Engineer: What is the target here, and what are we starting from?

Analyst: It is the N-terminal domain of a glutathione S-transferase from Gammaproteobacteria, a family in which this domain helps to hold glutathione.

Target sequence: MILKFLRNAIGMLVAFISFLTLPKKKQRSIEEQQVVNAEAEKLKLYQFYGCPFCIKTRRIIYKLDLPIEYRGAQEGSEYRIELQNEGGMVQVPCLRIEKEDGVEWLYESSAIIDYLETKFA

Engineer: The binder is a minibinder, a small helical protein.

Starting binder sequence: QDPVDALLDFLAEDLPMLLGAEEVPDPEARAELRAIAAEWFALRADPNATRKQLRAVQRRYRAVLRGYPEAYETFNPWGYQ

Predicted complex (target, then binder):
């Protein structure tokens, strides 16, 4: 009980600190950003606000200036059900990648960050 | 490195490795988690370690924790809550 409270409190505090200390966004020409935005529309991040793995991932998304939709996978969310049934397990962060031939579910914050930095840096 | 990024790396990756075994009641699983954690810190100290190697160790650690829902909820629920 108390350990969960402390964990949640620390997560919220760190999320707040992360918000106050966000890095500078990558700057692109208007035309380049339009291409990036179109590619980012194919991506969805399943995540929790106070999860350190998710906070790491969101900081990179912000730095790369990617308008990726965030989907909260908390208990009771339809996105949690989708993550279990289509992604294969309830684990965040998870990047849903829409492709021409289907959907890829990319788990692990480090793998997600590698993917985003490779594709959009 | 940005100090906030370093704090997040510690909280997300290192802290579960330091504390996760303490919430597991089975002594054999605790020993396994501690062995995996030792491998993790050795790789973290190795400048030649790849991100692929680090991810593999994390997956092994998490796989053991999944067998113990209370421990998993405590240390992997950073990603569940």
């Amino acid at each position: 009980m108390i350990l969960k409270f402390l964990r949640n409190a620390i997560g919220m505090l760190v999320a707040f600190i992360s918000f106050l200390t966000l890095p500078k966004k990558k700057q692109r020409s208007i035309e380049e950003q339009q291409v990036v935005n179109a590619e980012a529309e194919k991506l969805k991040l399943y995540q929790f606000y106070g999860c350190p793995f998710c906070i790491k991932t969101r900081r990179i998304i912000y730095k790369l200036d990617l308008p990726i939709e965030y989907r909260g996978a908390q208990e009771g969310s339809e996105y949690r059900i989708e993550l279990q049934n289509e992604g294969g397990m309830v684990q965040v962060p998870c990047l849903r990648i829409e492709k021409e031939d289907g959907v890829e579910w990319l788990y692990e914050s480090s793998a997600i960050i590698d993917y985003l930095e490779t594709k959009f840096a | 490195q940005d100090p906030v990024d370093a704090l997040l790396d510690f909280l997300a990756e290192d802290l579960p490795m330091l504390l996760g075994a303490e919430e597991v009641p089975d002594p054999e699983a605790r020993a396994e988690l501690r062995a995996i954690a030792a491998e993790w810190f050795a790789l973290r100290a190795d400048p030649n370690a790849t991100r692929k190697q680090l991810r593999a160790v994390q997956r092994r650690y998490r796989a053991v924790l999944r067998g113990y829902p209370e421990a998993y909820e405590t240390f992997n629920p950073w990603g569940y809550q």

What does the site look like?

Analyst: It is a mixed surface. Target residues V14, I17, P52, F53 and I55 offer greasy contact, R7, K56 and R59 carry positive charge, and E108, D114 and E117 carry negative charge. In the starting model, binder helix 1 lies along V14, P52, I55 and K56, with D2 and D5 paired to R59 and D9 to K56. Helix 3 sends R62 to E108, and helix 4 and the tail sit near L3, R7, I10 and F48.

Engineer: How far can these verdicts be trusted?

Analyst: As predictions only. The structures are modelled, and every binding verdict here rests on computed interface scores, not on experiments.

Engineer: The starting design is the first parent. What would you expect from W to K at position 78, on helix 4?

Analyst: Weaker binding, probably. In the parent, W78 packs against target residues R7, I10, C51 and P52. The mutant has no reliably modelled pose, so K78's own contacts can't be read. A likely reason is that lysine gives up the broad aromatic face and brings a positive charge close to R7.

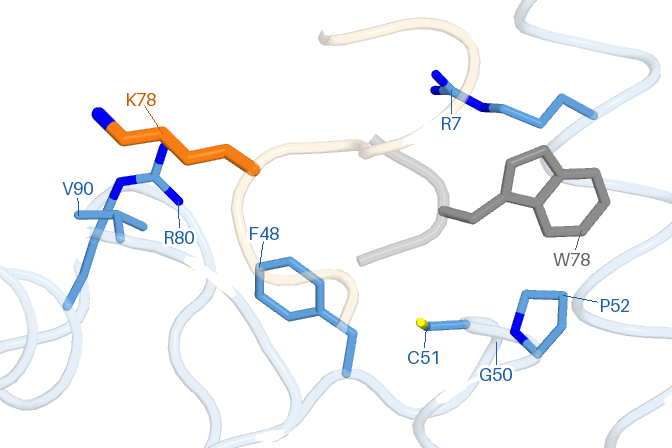
Binder position 78 with W changed to K, the mutant laid onto the parent's pose, near target residues R7, F48, G50, C51, P52, R80 and V90; the old side chain is gray, the new one orange and the target blue. Dashes in these pictures mark polar contacts in a single prediction; the discussion ignores those that don't recur across predictions.

Engineer: The parent stays as it was, then. Does P to I at position 77, next door on helix 4, tighten or loosen the modelled complex?

Analyst: Neither; predicted binding is about the same. P77 has no lasting contact with the target, and I77 gains only a marginal touch on V92. The added greasy side chain finds little to cover in this pose, which probably explains the flat result.

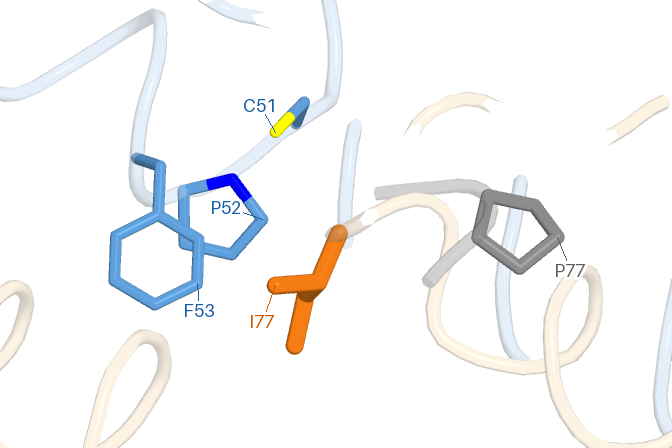
Binder position 77 with P changed to I, the parent laid onto the mutant's pose, near target residues C51, P52 and F53.

Engineer: So the starting design is still the parent. Do D to L at position 5, E to F at position 13 and R to H at position 55 damage binding when made together?

Analyst: They do; binding is predicted to suffer. In the parent, D5 on helix 1 forms a salt bridge with target R59. E13, further along that helix, has slight contact with F53 and K56, and R55 on helix 3 has slight contact with E108 and S110. The model can't settle the mutant's interface, so the fault can't be pinned on one change. Losing the negative charge opposite R59 is a plausible part of it.

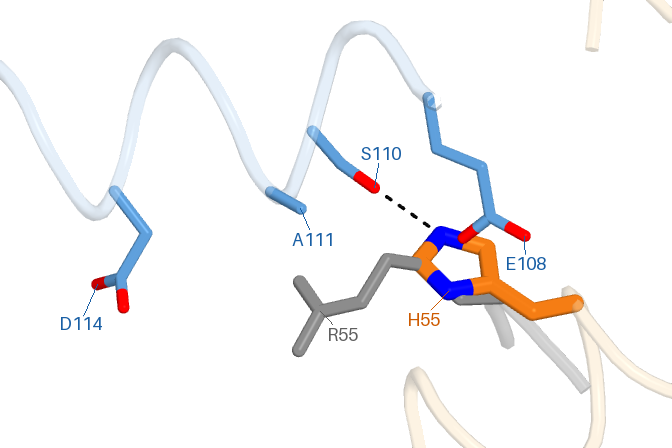
Binder position 55 with R changed to H, near target residues E108, S110, A111 and D114.

Engineer: Same parent again. Do V to I at position 4, E to Y at position 13 and P to I at position 77 make a better or a worse binder?

Analyst: A better one, by prediction, and this mutant becomes the parent. V4 packs on S18, T21 and R59; I4 keeps S18 and R59 and reaches I17 in place of T21. Y13 now packs on F53 and K56 and hydrogen-bonds to S109, where E13 made only light contact. I77 packs on L3 and R7, and its backbone hydrogen-bonds to R7, a bond E73's backbone made before.

Elsewhere, R51 gains a salt bridge with E117, and W78 gains packing on F53. The extra greasy and aromatic surface probably helps, but the three changes arrive together. P77I alone was neutral on the starting design, so it can't be assumed to drive the gain.

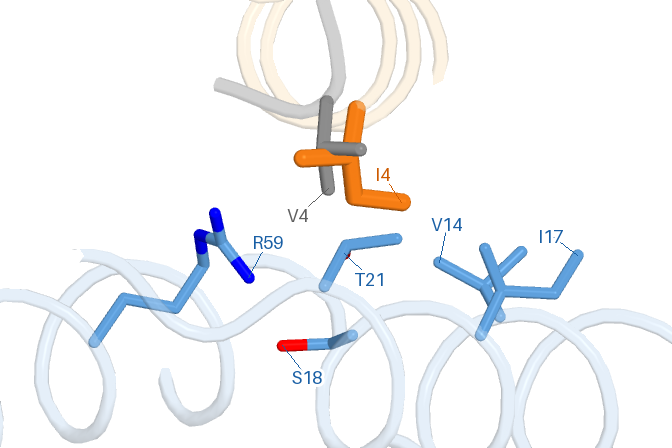
Binder position 4 with V changed to I, near target residues V14, I17, S18, T21 and R59.

Engineer: With that as the parent, what would you expect from W to F at position 78?

Analyst: Weaker binding, likely. W78 now packs on R7, P52 and F53, and the mutant's pose is too uncertain to show what F78 does instead. Phenylalanine is still aromatic but smaller, so the loss suggests that this spot needs tryptophan's size as well as its aromatic character.

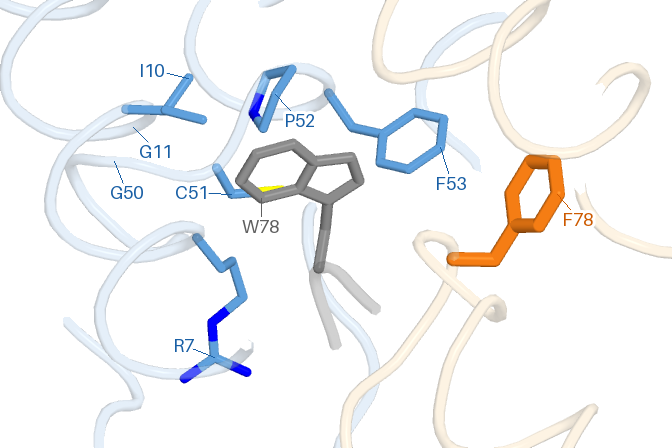
Binder position 78 with W changed to F, the mutant laid onto the parent's pose, near target residues R7, I10, G11, G50, C51, P52 and F53.

Engineer: The parent holds. Does L to F at position 8, on helix 1, tighten or loosen the complex?

Analyst: It loosens it, and by a wide margin in the prediction. L8 packs on V14, P52, I55 and K56, in the middle of the greasy patch. No dependable pose comes back for F8. Phenylalanine is greasy too, so polarity isn't the issue; its larger, rigid ring may simply not fit where leucine does.

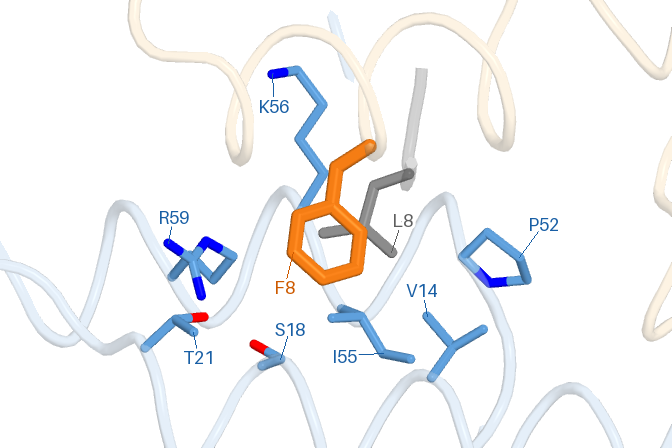
Binder position 8 with L changed to F, near target residues V14, S18, T21, P52, I55, K56 and R59.

Engineer: Leucine stays at 8. Does G to A at position 20, also on helix 1, damage binding?

Analyst: It doesn't; binding is predicted to improve, and this mutant becomes the parent. Neither G20 nor A20 has a steady contact with the target, so the interface doesn't explain the gain. Alanine generally favors a helix more than glycine does, so a steadier helix 1 is a reasonable guess, though only that.

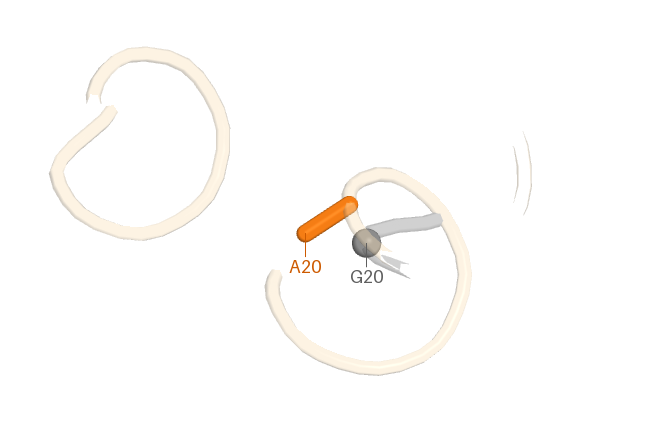
Binder position 20 with G changed to A, with no target residue close enough to be drawn.

Engineer: Now take that parent and make W to Y at position 40, W to Y at position 78 and Q to G at position 81. Better or worse?

Analyst: A far worse binder, by prediction. W40 on helix 2 has no steady target contact. W78 packs on R7, P52 and F53. Q81, in the tail, packs on F48, and its backbone hydrogen-bonds to E75's backbone and to R80. The mutant has no trustworthy pose, and the three changes can't be separated. Still, Y78 is a smaller aromatic than tryptophan, as F78 was, and the result is in keeping with that earlier loss.

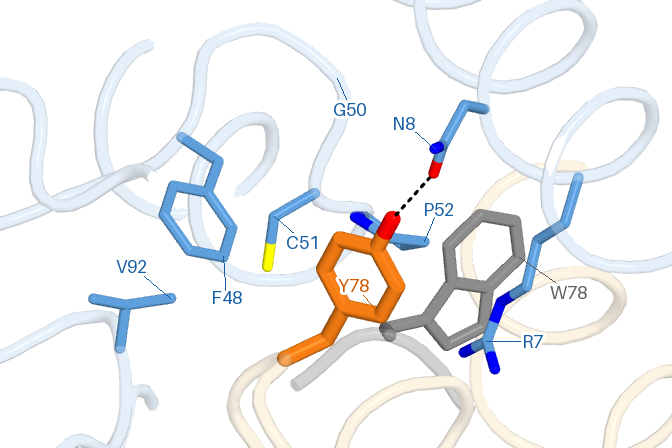
Binder position 78 with W changed to Y, near target residues R7, N8, F48, G50, C51, P52 and V92.

Engineer: The G20A design remains the parent. What would you expect from D to L at position 2 with L to M at position 8?

Analyst: Much weaker binding, probably. D2, in the loop before helix 1, has a salt bridge with R59, and L2 keeps only a slight touch there. M8 still packs on P52, I55 and K56 and adds R59, but it loses V14. Nearby, I4 loses S18, A12 loses P52 and Y13 loses K56. Methionine's longer, more flexible chain may fill the greasy patch less well than leucine, but this mutant alone can't say which change does the harm.

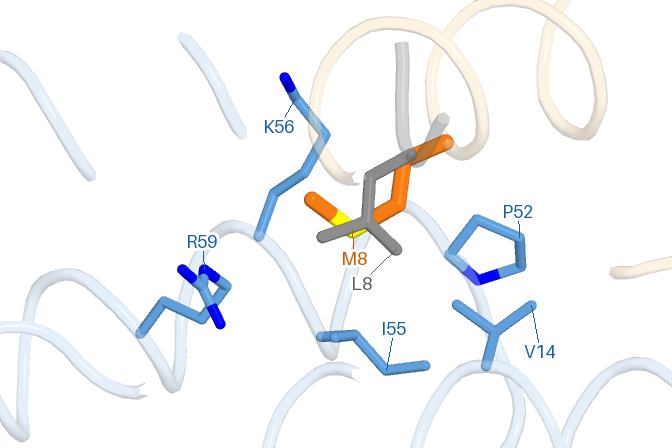
Binder position 8 with L changed to M, near target residues V14, P52, I55, K56 and R59.

Engineer: Both changes are dropped. Does R to K at position 34, on helix 2, tighten or loosen the complex?

Analyst: It tightens it, according to the model, and this mutant becomes the parent. The contacts don't explain why. Neither R34 nor K34 has a steady hold on the target, and the positive charge is kept. R51 gains packing on I113, but A12 loses P52, and Y13 loses both K56 and its hydrogen bond to S109.

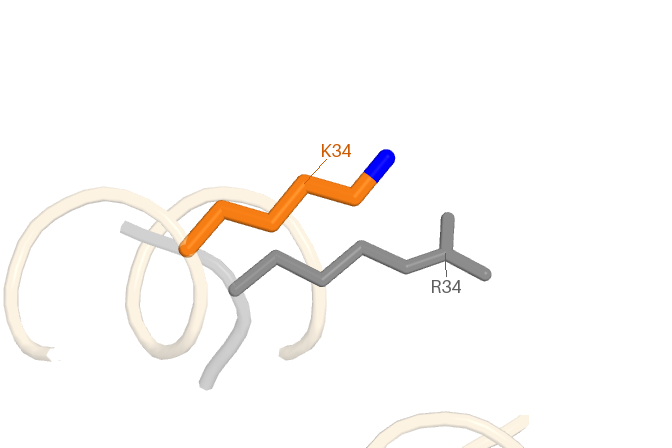
Binder position 34 with R changed to K, with no target residue close enough to be drawn.

Engineer: From the R34K parent, do I to L at position 4 and I to F at position 77 damage binding?

Analyst: They do, severely by prediction. L4 keeps S18 and R59 but loses I17. F77 keeps everything I77 had: packing on L3 and R7, and the backbone hydrogen bond to R7. Other losses are D5's salt bridge with R59, R51's packing on I113 and the hydrogen bond from Y80's backbone to R7. Leucine is as greasy as isoleucine but shaped differently, which may matter against I17. The share due to F77 stays open.

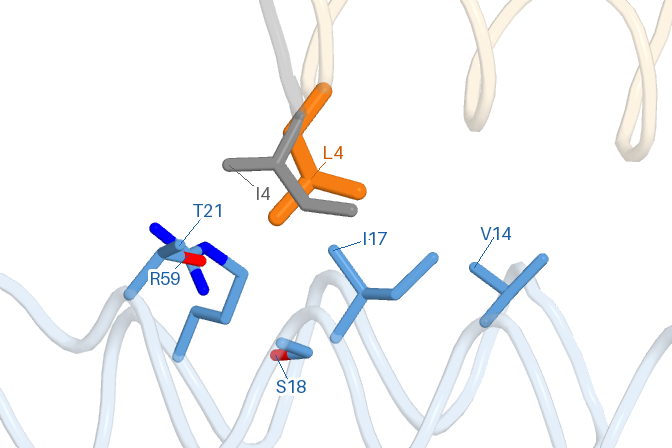
Binder position 4 with I changed to L, near target residues V14, I17, S18, T21 and R59.

Engineer: Same parent. Do D to Y at position 9, Y to L at position 13 and R to A at position 51 give a better or a worse binder?

Analyst: A far worse one, as modelled. D9 has a salt bridge with K56, and Y9 has no steady contact. L13 still packs on F53, as Y13 did. R51, on helix 3, packs on S110, I113 and D114 and pairs with D114 and E117; A51 does none of this. D2 regains a salt bridge with R59, but D5 loses its own. The likeliest reason is lost charge pairing on both helices, though the three changes can't be told apart.

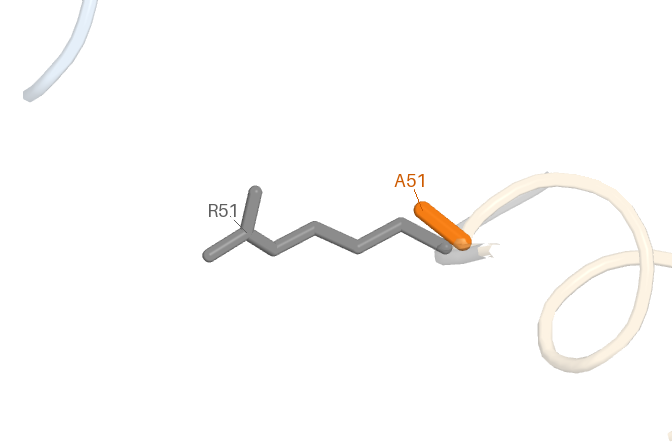
Binder position 51 with R changed to A, the parent laid onto the mutant's pose, with no target residue close enough to be drawn.

Engineer: The R34K design is still the parent. What would you expect from D to L at position 2 alone?

Analyst: Roughly unchanged binding. In this parent D2 has only a faint contact with R59, and L2 has faint contact with T21 and R59. Little is lost and little gained. Since this change is close to neutral here, the heavy loss seen when it was paired with L8M points toward M8, with the caution that the parent was different then.

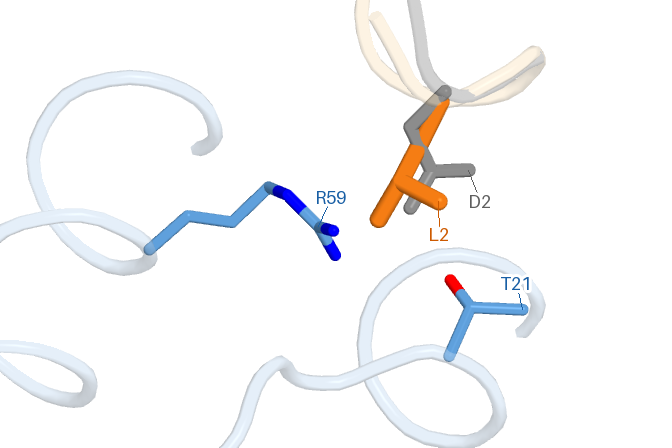
Binder position 2 with D changed to L, near target residues T21 and R59.

Engineer: It isn't carried forward, then. Does D to L at position 2 together with G to R at position 67, on helix 3, tighten or loosen the complex?

Analyst: It tightens it, by prediction, and this mutant becomes the parent. L2 has the same faint contacts as before, and neither G67 nor R67 steadily touches the target. Because D2L alone was about neutral on this same background, the gain seems to depend on R67. Arginine suits a helix better than glycine, so a steadier helix 3 may be the reason; the contacts show none.

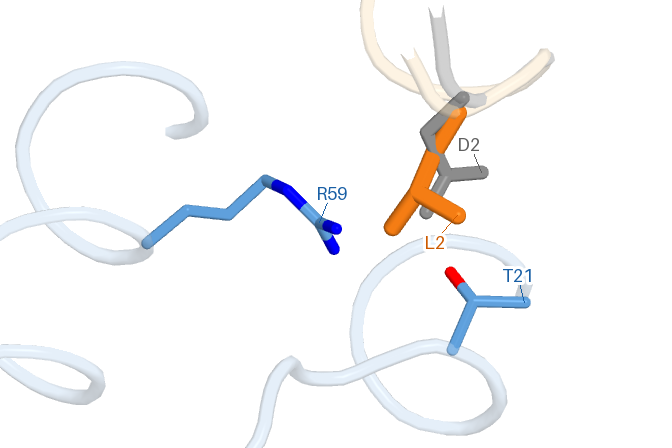
Binder position 2 with D changed to L, in the mutant that also carries G67R, near target residues T21 and R59.

Engineer: With L2 and R67 in the parent, do D to I at position 9, R to Y at position 55 and R to A at position 59 damage binding?

Analyst: They do, and the predicted loss is large. D9 gives up its salt bridge with K56. R55 packs on S110 and A111, hydrogen-bonds to S110's side chain and backbone, and pairs with D114; Y55 only packs on E108. The binder's own R59 gives up a salt bridge with E108. All three changes remove a charge that faces its opposite on the target, which probably explains the loss, though not how it divides.

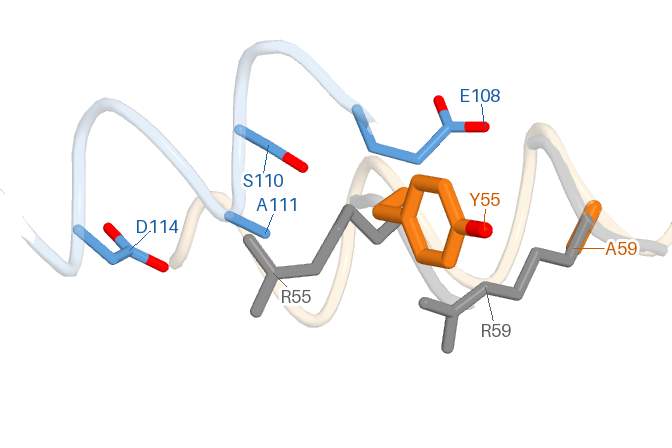
Binder positions 55 and 59 with R changed to Y and R changed to A, near target residues E108, S110, A111 and D114.

Engineer: The parent is unchanged. Do D to E at position 5, R to M at position 51 and R to Y at position 55 make a better or a worse binder?

Analyst: A worse one, by prediction. E5 keeps the negative charge, but only grazes target R59 where D5 had a salt bridge. M51 keeps a slight touch on S110 and loses D114 and E117. Y55 keeps a hydrogen bond to S110 but not the pairing with D114. Two positive charges facing an acidic patch are gone, a likely cause, but no single change can be blamed.

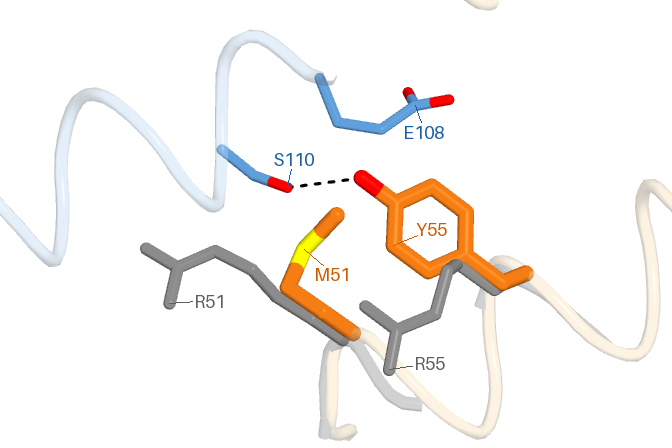
Binder positions 55 and 51 with R changed to Y and R changed to M, the parent laid onto the mutant's pose, near target residues E108 and S110.

Engineer: Same parent. What would you expect from D to G at position 5 with R to L at position 55?

Analyst: Much weaker binding, likely. G5 has no steady contact, so the salt bridge with R59 goes. L55 only brushes S110, and R51 beside it loses I113, its packing on D114 and its salt bridge with E117. Leucine can neither pair with D114 nor hydrogen-bond to S110, which may be why this edge comes loose. The two changes remain tangled.

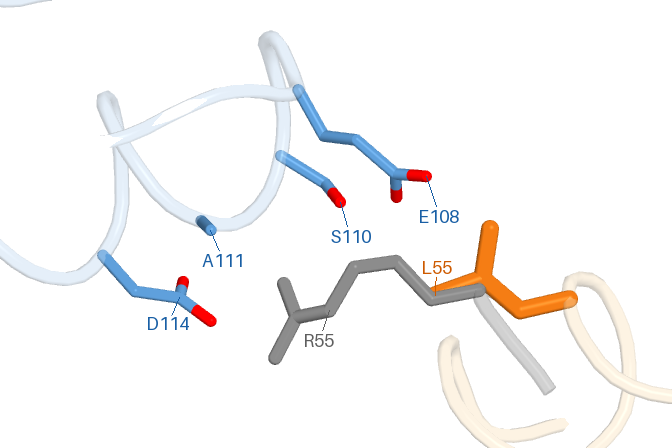
Binder position 55 with R changed to L, near target residues E108, S110, A111 and D114.

Engineer: Does D to S at position 5, on its own, tighten or loosen the complex?

Analyst: It loosens it, in the prediction. S5 has no steady contact, so D5's salt bridge with R59 is lost, and Y80's backbone hydrogen bond to R7 goes too. Serine is polar but uncharged, so it can't replace the charge pairing. With no other change present, this is the clearest sign that D5 matters.

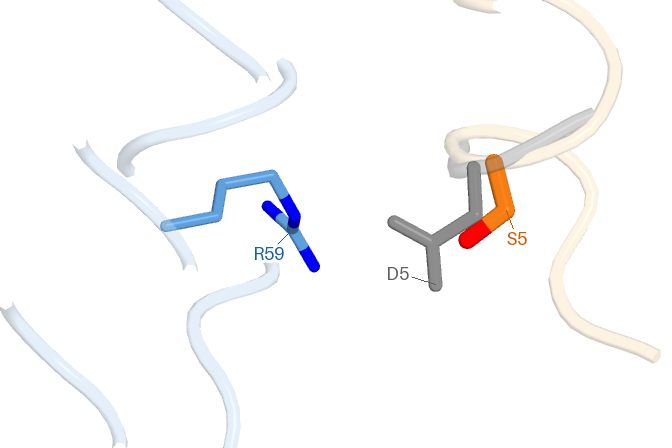
Binder position 5 with D changed to S, near target residue R59.

Engineer: The parent still stands. Do I to V at position 4, R to D at position 51 and W to K at position 78 damage binding?

Analyst: They do, badly by prediction. I4 packs on I17, S18 and R59; R51 packs on S110, I113 and D114 and pairs with D114 and E117; W78 packs on R7, C51, P52 and F53. The mutant's pose can't be relied on. D51 would set a negative charge against D114 and E117, a probable source of trouble, and K78 had already weakened the starting design by itself. V4's share is unknown.

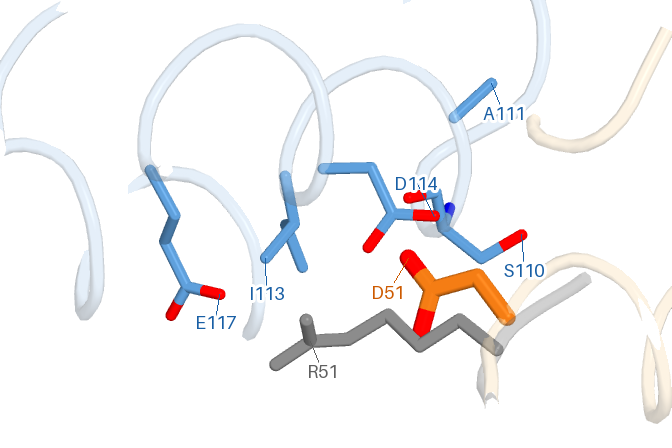
Binder position 51 with R changed to D, the mutant laid onto the parent's pose, near target residues S110, A111, I113, D114 and E117.

Engineer: Which design is the overall best?

Analyst: The parent that took on D2L and G67R. It also carries V4I, E13Y, P77I, G20A and R34K, and it is predicted to bind far better than the starting design.

Final binder sequence: QLPIDALLDFLAYDLPMLLAAEEVPDPEARAELKAIAAEWFALRADPNATRKQLRAVQRRYRAVLRRYPEAYETFNIWGYQ

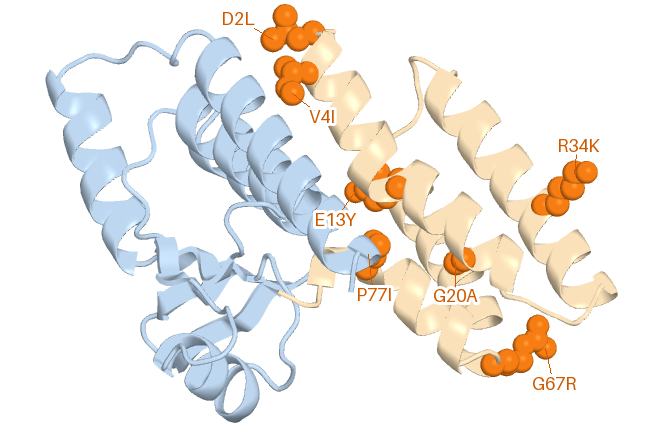
The whole final complex, with the target in pale blue, the binder in pale orange and the side chains that differ from the start shown as orange spheres.

Engineer: What does this target want from a binder?

Analyst: The predictions favor three things. The first is a close greasy fit from helix 1. Leucine at position 8 suits V14, P52 and I55; phenylalanine there is heavily penalized, and methionine probably is too. Isoleucine at 4 sits well against I17 and S18, though its rivals were only tried alongside other changes. An aromatic at 13 can cover F53, with the same doubt.

The second is tryptophan at 78, over R7, C51, P52 and F53. Lysine and phenylalanine each lose there on their own, and tyrosine fell in a combination.

The third is charge that mirrors the target. Aspartate at 5 answers R59, and serine alone is enough to weaken it. Aspartate at 9 answers K56, while arginines at 51, 55 and 59 face E108, D114 and E117. Every mutant that removes one of those arginines or D9 is predicted to be worse, but always in company, so their separate weights are unknown.

Engineer: And away from the contacts?

Analyst: Don't ignore them. A20, K34 and, alongside L2, R67 come with predicted gains without steadily touching the target. Replacing glycine within a helix is worth trying, though the reason remains a guess. What to avoid is clearer: bulk at 8, a smaller or charged side chain at 78, and the loss of D5's charge opposite R59.